The target is UDP-2,4-diacetamido-2,4,6-trideoxy-beta-L-altropyranose hydrolase from Arcobacteraceae, an enzyme of the pathway that makes the bacterial sugar pseudaminic acid. The sequence used here may be a single domain of it.

Target sequence: MKKILFRCDSSSTIGLGHVKRCLVLAKRLEEQNKDLHIAFSTLDLKGNINQEILKNGFVIYFLKDTNVNFLNDILKKQGIDFLIIDSYDIDDVFEKNIK

The binder is a nanobody, a single antibody domain that reaches its target mainly through three variable loops, the CDRs. Residues are numbered sequentially along each chain.

Starting binder sequence: QVQLVESGGGLVQAGGSLRLSCAASESTPDISAMGWFRQAPGPEREFVATISFDFGNTYYRNSVKGRFTISRDNAKNTVYLQMNNMKPEDTAVYYCAAWDSRGLFRLNDADYWGQGTQVTVSS

The site on the target combines three kinds of surface. A loop carries Asp44, Leu45, Lys46 and Asn48, and leads into a helix with Asn50, Gln51, Leu54 and Lys55. Next to these runs a largely hydrophobic strand, Val59 to Leu63, followed by Lys64. A second helix contributes Phe70, Asp73, Ile74 and Lys77. In the starting model, the binder's CDR2 covers the Asp44 loop and the first helix, while its CDR3 lies along the strand and reaches the second helix.

Everything reported below, structures and rankings alike, is computed from predicted complexes judged at their interface; nothing has been measured. Each step edits the best design so far, called the baseline, and is compared with it.

Step 1: Asn57Asp

Asn57 sits in CDR2. Its side chain hydrogen-bonds to the backbone of target Asp44 and Leu45 and to the Asp44 side chain, against which it also packs. The edit keeps the size of the residue but replaces a neutral amide with a negative charge. The variant ranks far worse, and the baseline is unchanged. The model no longer places Asp57 with confidence, so no new contacts can be read. A likely reason is that a second negative charge is unwelcome beside Asp44.

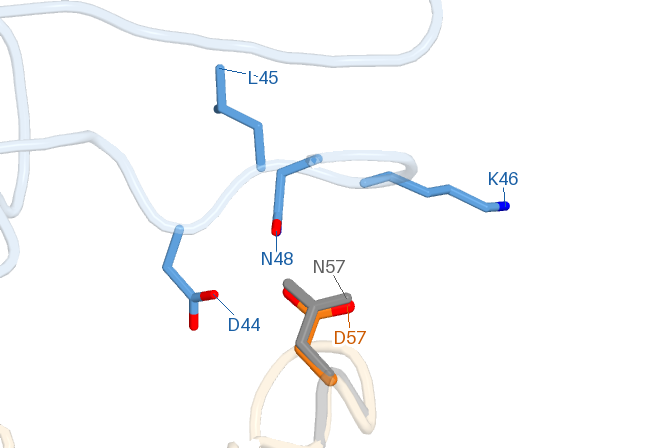
Asn57Asp in close-up, laid onto the earlier design's pose, with the old side chain in gray, the new one in orange and target residues Asp44, Leu45, Lys46 and Asn48 in blue. Throughout, dashed lines are the polar contacts of just the one model drawn; the discussion ignores those that don't recur across predictions.

Step 2: Ser101Glu

Ser101, in CDR3, uses its backbone to hydrogen-bond to target Lys64. The edit adds a longer, negatively charged side chain near that lysine. It ranks about level with the baseline, which stays in place. Glu101 keeps the backbone hydrogen bond and forms a salt bridge with Lys64, and the binder's Leu104 now also packs against Phe70. In exchange, Asn57 loses its hydrogen bond to the Asp44 backbone and Arg106 its packing on Tyr61. The gains and losses may simply offset each other.

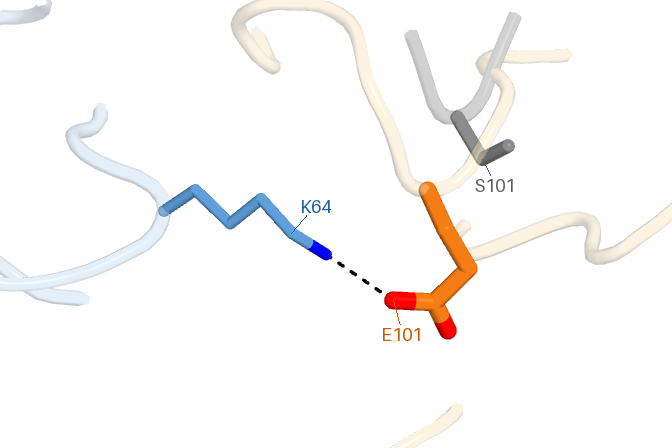
Ser101Glu beside target Lys64.

Step 3: Ser52Glu

Ser52 is a small CDR2 residue that hydrogen-bonds to target Asp44. The edit puts a larger, acidic side chain in its place. This variant falls far below the baseline, which is kept. Glu52 has no reliably modelled position, so its contacts cannot be described. Charge repulsion with Asp44 probably contributes, as does the extra bulk.

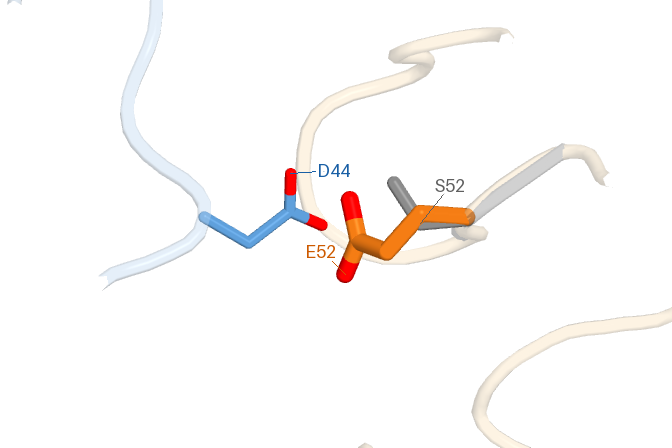
Ser52Glu, laid onto the earlier design's pose, near target Asp44.

Step 4: Phe55Lys with Asn57Gly

Both edits are in CDR2. Phe55 packs on target Leu45 and Lys46, and Asn57 makes the hydrogen bonds to Asp44 and Leu45 described in step 1. One edit trades an aromatic ring for a positive charge; the other removes a side chain altogether. Together they rank far worse, and neither is carried forward. The prediction gives no dependable placement for either new residue. Lysine next to Lys46 and the loss of the asparagine amide are both plausible causes, but the pair cannot be separated here.

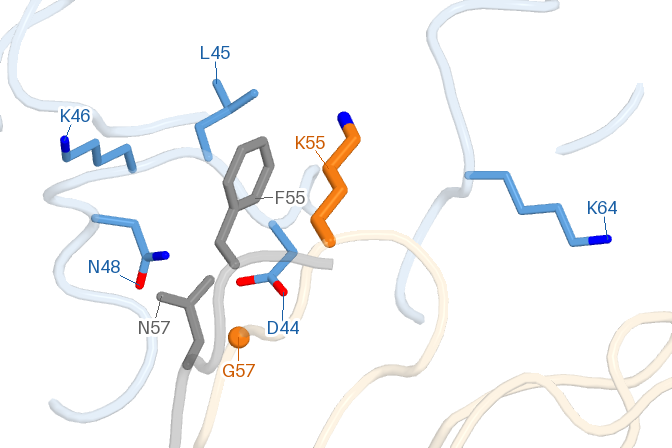
Phe55Lys and Asn57Gly, with target residues Asp44, Leu45, Lys46, Asn48 and Lys64.

Step 5: Leu104Phe

Leu104, in CDR3, packs on target Tyr61 and Ile74. The edit exchanges it for a larger, aromatic hydrophobic residue. The result is about the same rank as the baseline, which does not change. Phe104 holds both earlier contacts and adds Leu63. Elsewhere, Tyr59 gains packing on Gln51 and Gly103 pairs backbone to backbone with Lys64, whereas Asn62 loses its hydrogen bond to the Leu54 backbone. The wider ring probably suits this hydrophobic patch, but the added contact brings no clear predicted gain.

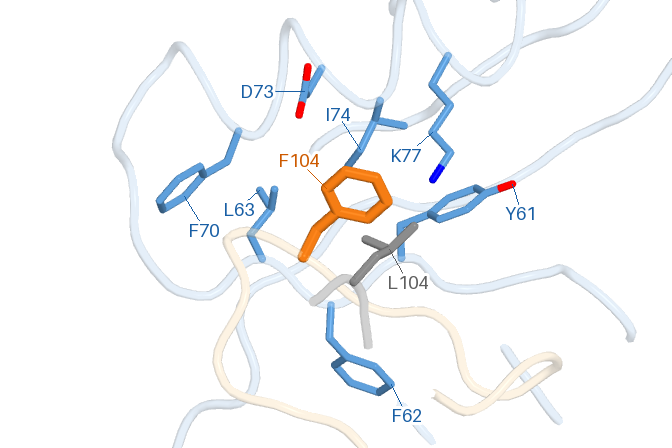
Leu104Phe among target residues Tyr61, Phe62, Leu63, Phe70, Asp73, Ile74 and Lys77.

Step 6: Tyr59His with Arg102Ile

Tyr59 is the busiest CDR2 residue: it hydrogen-bonds to target Asp44, Asn48 and Asn50, and packs on Asp44, Asn50, Leu54 and Phe62. Arg102, in CDR3, contributes a backbone hydrogen bond to Lys64. The edits put a smaller ring at the first position and a hydrophobic side chain at the second. Far worse is the ranking, and the baseline stands. Neither new residue is placed confidently. Histidine is probably too small to replace all that tyrosine does, though the share owed to Arg102Ile is unknown.

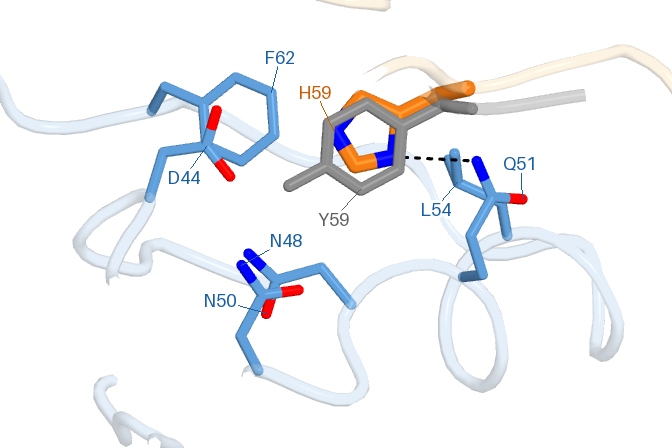
Tyr59His, with target residues Asp44, Asn48, Asn50, Gln51, Leu54 and Phe62.

Step 7: Asp54Gly with Leu104Phe

Asp54 lies in CDR2 and has no steady contact with the target. Here its side chain is removed, while Leu104, which packs on Tyr61 and Ile74, again becomes phenylalanine. The pair ranks better and becomes the new baseline, so both Gly54 and Phe104 are carried forward. Phe104 packs on Tyr61, Leu63, Asp73 and Ile74. The changes seen around it in step 5 recur, and Arg106 also packs on Val59. Gly54 still touches nothing steadily. Since Leu104Phe alone ranks level, the gain depends on having Asp54Gly present, but the contacts do not show why.

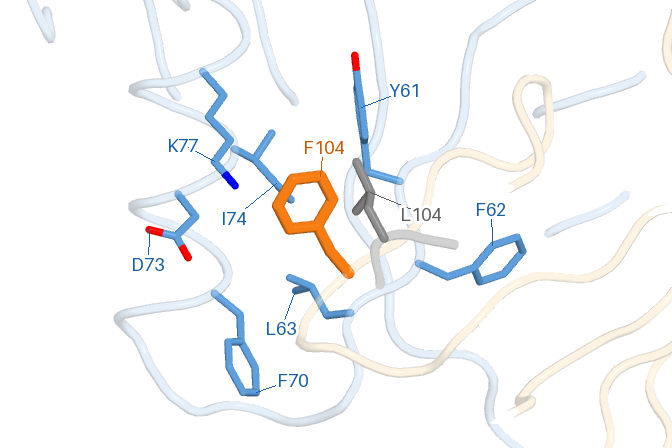
Leu104Phe, as paired with Asp54Gly, among target residues Tyr61, Phe62, Leu63, Phe70, Asp73, Ile74 and Lys77.

Step 8: Tyr59Asp

In the new baseline, Tyr59 keeps its hydrogen bonds to target Asp44, Asn48 and Asn50 and packs on Gln51 as well as Asp44, Asn50, Leu54 and Phe62. The edit replaces the ring with a short, acidic side chain. The drop is large: the variant ranks far worse and is set aside. Asp59 cannot be placed with confidence. It lacks the ring that packs on Leu54 and Phe62, and its charge is likely to be repelled by Asp44.

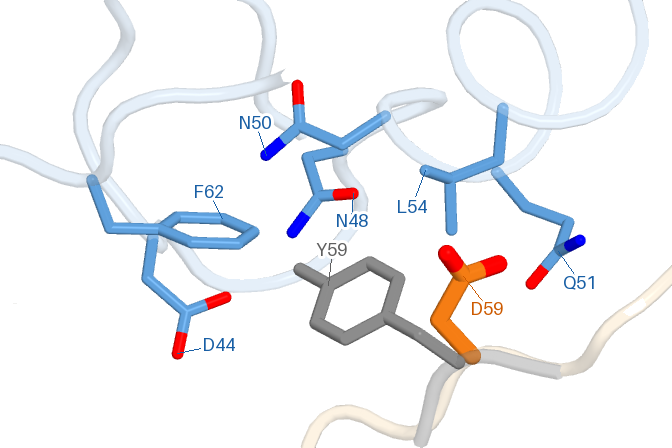
Tyr59Asp, laid onto the earlier design's pose, with target residues Asp44, Asn48, Asn50, Gln51, Leu54 and Phe62.

Step 9: Ser101Ile with Phe104Pro

Both edits are in CDR3. Ser101 now makes only slight contact with target Lys64, while Phe104 packs on Tyr61, Leu63, Asp73 and Ile74. The first edit adds a hydrophobic side chain, and the second replaces the aromatic ring with a compact, rigid residue. The pair ranks worse than the baseline, which is retained. The whole pose shifts. Ile101 packs on Lys64, Pro104 on Val59 and Tyr61, and Phe105 gains contacts with Leu54 and Ile60, including a backbone pairing with Ile60. Tyr59, however, loses its contacts with Asn50 and its packing on Leu54. Losing the ring at 104 may set off the shift, but the two edits are not tested apart.

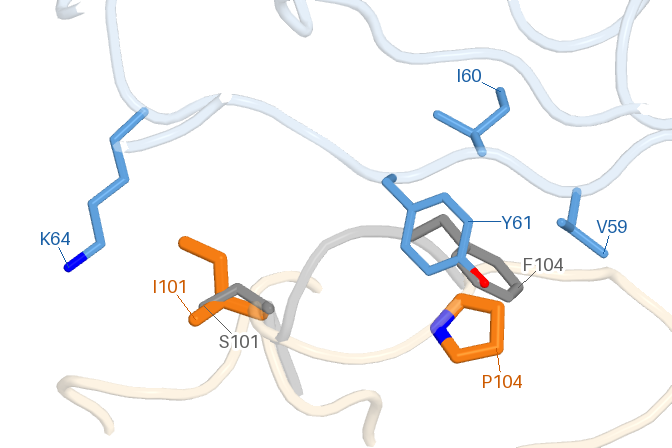
Ser101Ile and Phe104Pro, with the old binder laid onto the new pose, near target residues Val59, Ile60, Tyr61 and Lys64.

Step 10: Phe104Met

Phe104 is edited again, this time alone, to a flexible hydrophobic residue without a ring. The baseline contacts at stake are Tyr61, Leu63, Asp73 and Ile74. Methionine ranks worse, so phenylalanine stays. Met104 holds Tyr61 and Ile74 but not Leu63 or Asp73. Ser101 regains its backbone hydrogen bond to Lys64, while Gly103 loses its backbone pairing there, Tyr59 its packing on Gln51 and Arg106 its packing on Val59. Hydrophobicity alone seems insufficient; the broad aromatic face probably matters too.

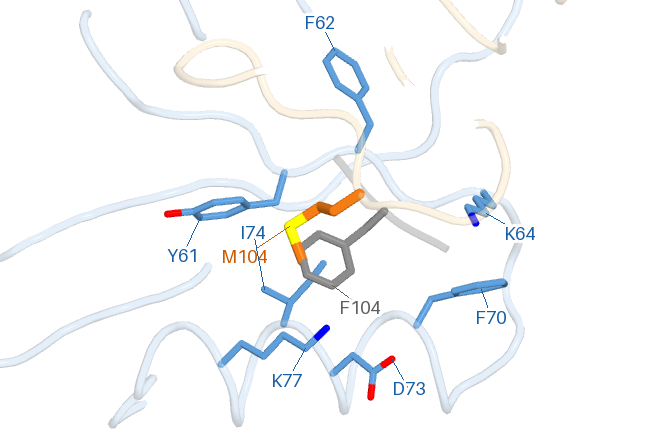
Phe104Met among target residues Tyr61, Phe62, Lys64, Phe70, Asp73, Ile74 and Lys77.

Step 11: Phe55Tyr

Phe55 in CDR2 packs on target Leu45 and Lys46. The edit keeps the ring and adds a hydroxyl group. There is no real change in rank, and the baseline keeps phenylalanine. Tyr55 packs on the same two residues, and Ser101 regains its backbone hydrogen bond to Lys64. The shared ring probably explains why the two residues are interchangeable in the prediction.

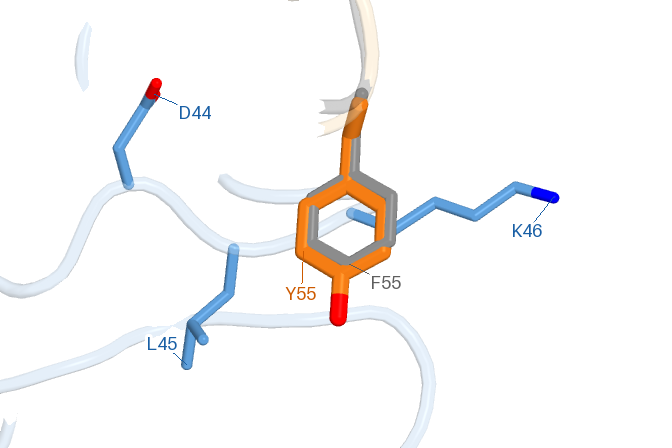
Phe55Tyr over target residues Asp44, Leu45 and Lys46.

Step 12: Asn108Gly

Asn108 lies near the end of CDR3 and has no steady contact with the target. The edit removes its side chain. The variant ranks on a par with the baseline, which is left as it is. Gly108 makes no steady contact either, so there was probably little at this position to lose.

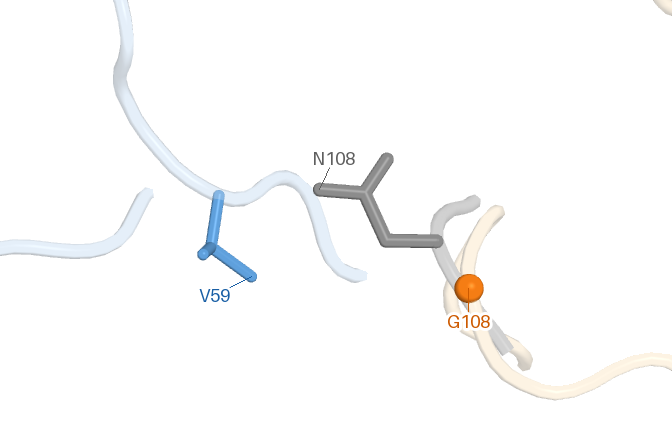
Asn108Gly near target Val59.

Step 13: Asn57Lys

Asn57 still hydrogen-bonds to Asp44 and to the backbone of Leu45, and packs on Asp44. This edit introduces a long side chain whose positive charge is opposite to that of Asp44. Again the rank is far worse, and asparagine remains. Lys57 has no trustworthy modelled position. Opposite charge is evidently not enough in the prediction; lysine is probably too long to stand in for the compact amide.

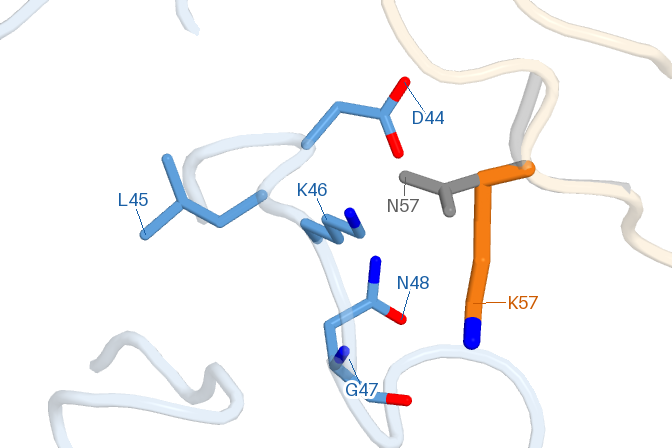
Asn57Lys, laid onto the earlier design's pose, with target residues Asp44, Leu45, Lys46, Gly47 and Asn48.

Step 14: Phe105Lys

Phe105, in CDR3, pairs backbone to backbone with target Phe62 and packs its ring on the same residue. The edit substitutes a charged, flexible chain. It ranks far worse, leaving the baseline in place. The backbone pairing survives, but the packing on Phe62 is gone. So are Tyr59's packing on Gln51, Gly103's pairing with Lys64 and Phe104's packing on Leu63. A charged side chain is likely a poor partner for an aromatic one here.

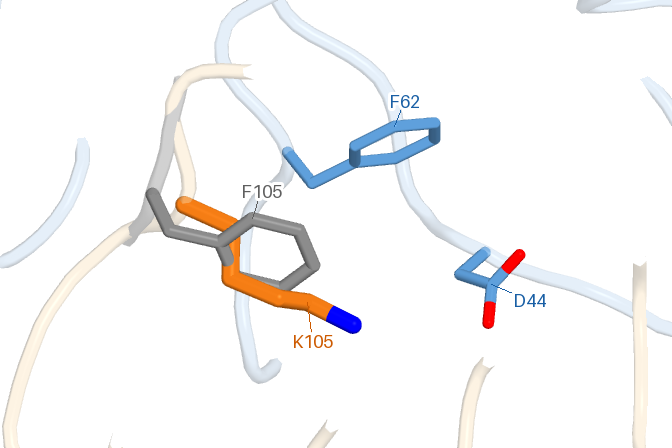
Phe105Lys near target residues Asp44 and Phe62.

Step 15: Phe55Gly with Asn108Asp

Phe55 packs on target Leu45 and Lys46; Asn108 touches nothing steadily. One edit deletes the CDR2 ring and the other adds a negative charge in CDR3. Together they rank worse, and both are dropped. Gly55 has no steady contact, while Asp108 packs on Val59. Arg106 gains a hydrogen bond to Gln78 but loses its packing on Val59, and Tyr59 no longer packs on Gln51. Losing the ring at 55 is a reasonable suspect, but Asn108Asp may share the blame.

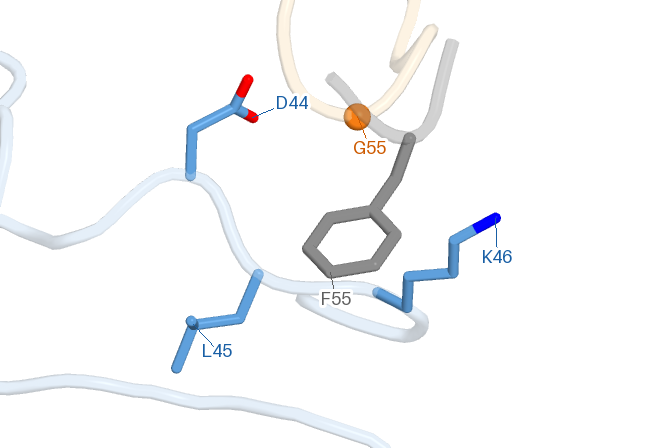
Phe55Gly near target residues Asp44, Leu45 and Lys46.

Step 16: Phe105Tyr

Phe105 is edited once more, now to another aromatic residue that differs by one hydroxyl group. Its backbone pairing with Phe62 and its packing on that residue are both in play. The variant ranks better and becomes the baseline, carrying Tyr105 along with Gly54 and Phe104. Tyr105 makes the same listed contacts as phenylalanine did, so they do not account for the gain. They do show that the aromatic packing is preserved.

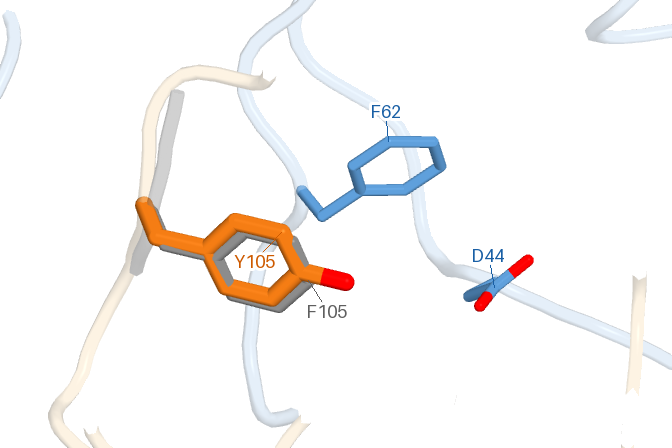
Phe105Tyr near target residues Asp44 and Phe62.

Step 17: Arg102His with Gly103Leu

These neighbours are in CDR3. Arg102 only brushes target Lys64, whereas Gly103 pairs with it backbone to backbone. The edits change one basic side chain for a smaller one and add a bulky hydrophobic group where there was none. The pair ranks far worse, and the baseline holds. His102 still only grazes Lys64. Leu103 makes faint contact with Phe62, Leu63 and Asp73, and the backbone pairing is lost. The bulk of leucine may be what disrupts it, though the edits are not separated.

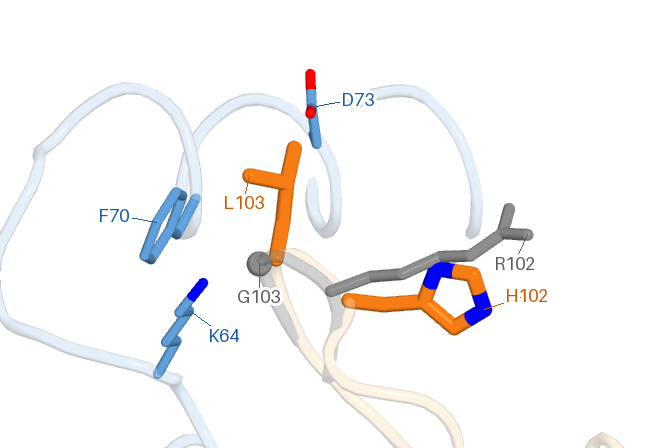
Arg102His and Gly103Leu near target residues Lys64, Phe70 and Asp73.

Step 18: Asn57His with Leu107Phe

Asn57 makes its usual hydrogen bonds to Asp44 and the Leu45 backbone, and Leu107, in CDR3, packs on target Leu54 and Phe62. The edits place larger, ring-bearing side chains at both positions. The outcome is far worse, and neither edit is kept. Both new residues lack a confident placement. Extra size could be harmful at either position, and the pair does not reveal which matters more.

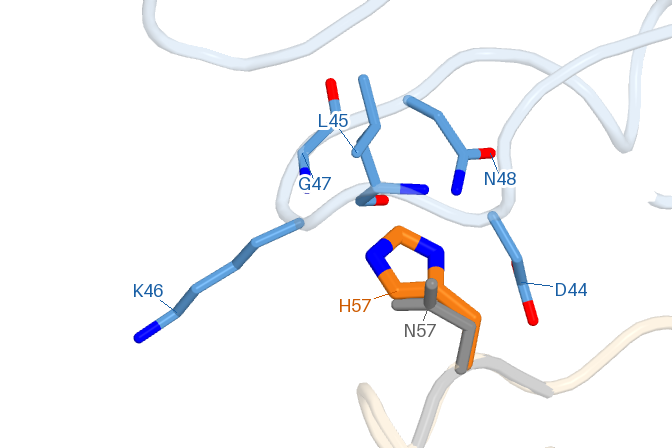
Asn57His, laid onto the earlier design's pose, with target residues Asp44, Leu45, Lys46, Gly47 and Asn48.

The final design

The best design is the baseline from step 16, which differs from the start by Asp54Gly, Leu104Phe and Phe105Tyr. It ranks far better than the starting design, with moderate confidence in its predicted interface.

Final binder sequence: QVQLVESGGGLVQAGGSLRLSCAASESTPDISAMGWFRQAPGPEREFVATISFGFGNTYYRNSVKGRFTISRDNAKNTVYLQMNNMKPEDTAVYYCAAWDSRGFYRLNDADYWGQGTQVTVSS

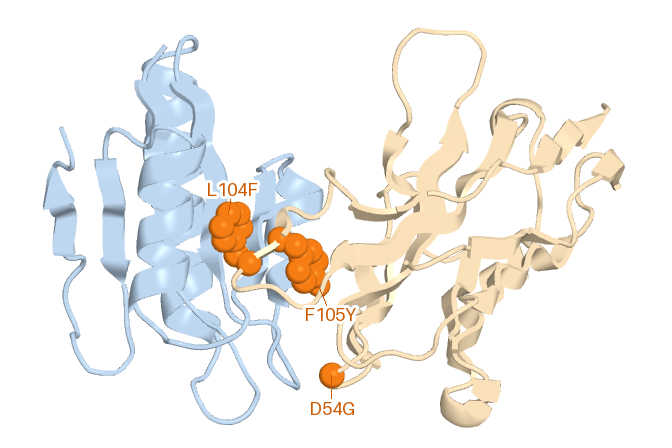
The whole final complex, with the target in pale blue, the binder in pale orange and the side chains that differ from the start as orange spheres.

What this target wants from a binder

The predictions favor a polar CDR2 contact with the Asp44 loop. Position 57 calls for asparagine: aspartate and lysine each fail alone, and glycine and histidine fail in pairs. Position 52 suits a small, polar serine rather than glutamate. Tyrosine at 59 joins the loop to the first helix through both hydrogen bonds and packing; aspartate fails there alone, and histidine fails alongside another edit. Acidic side chains are best avoided at all three positions. At 55, an aromatic ring over Leu45 and Lys46 is favored, with phenylalanine and tyrosine equivalent.

Along the strand, CDR3 needs aromatic side chains. Phenylalanine at 104 spans Tyr61, Leu63 and the second helix, and outranks methionine. An aromatic residue at 105 covers Phe62, with tyrosine preferred over phenylalanine and lysine strongly disfavored. Glycine at 103 and leucine at 107 are worth keeping, although the evidence for each comes from paired edits. Positions 101 and 108 tolerate some change, and glycine at 54 appears helpful alongside Phe104 for reasons the contacts leave open.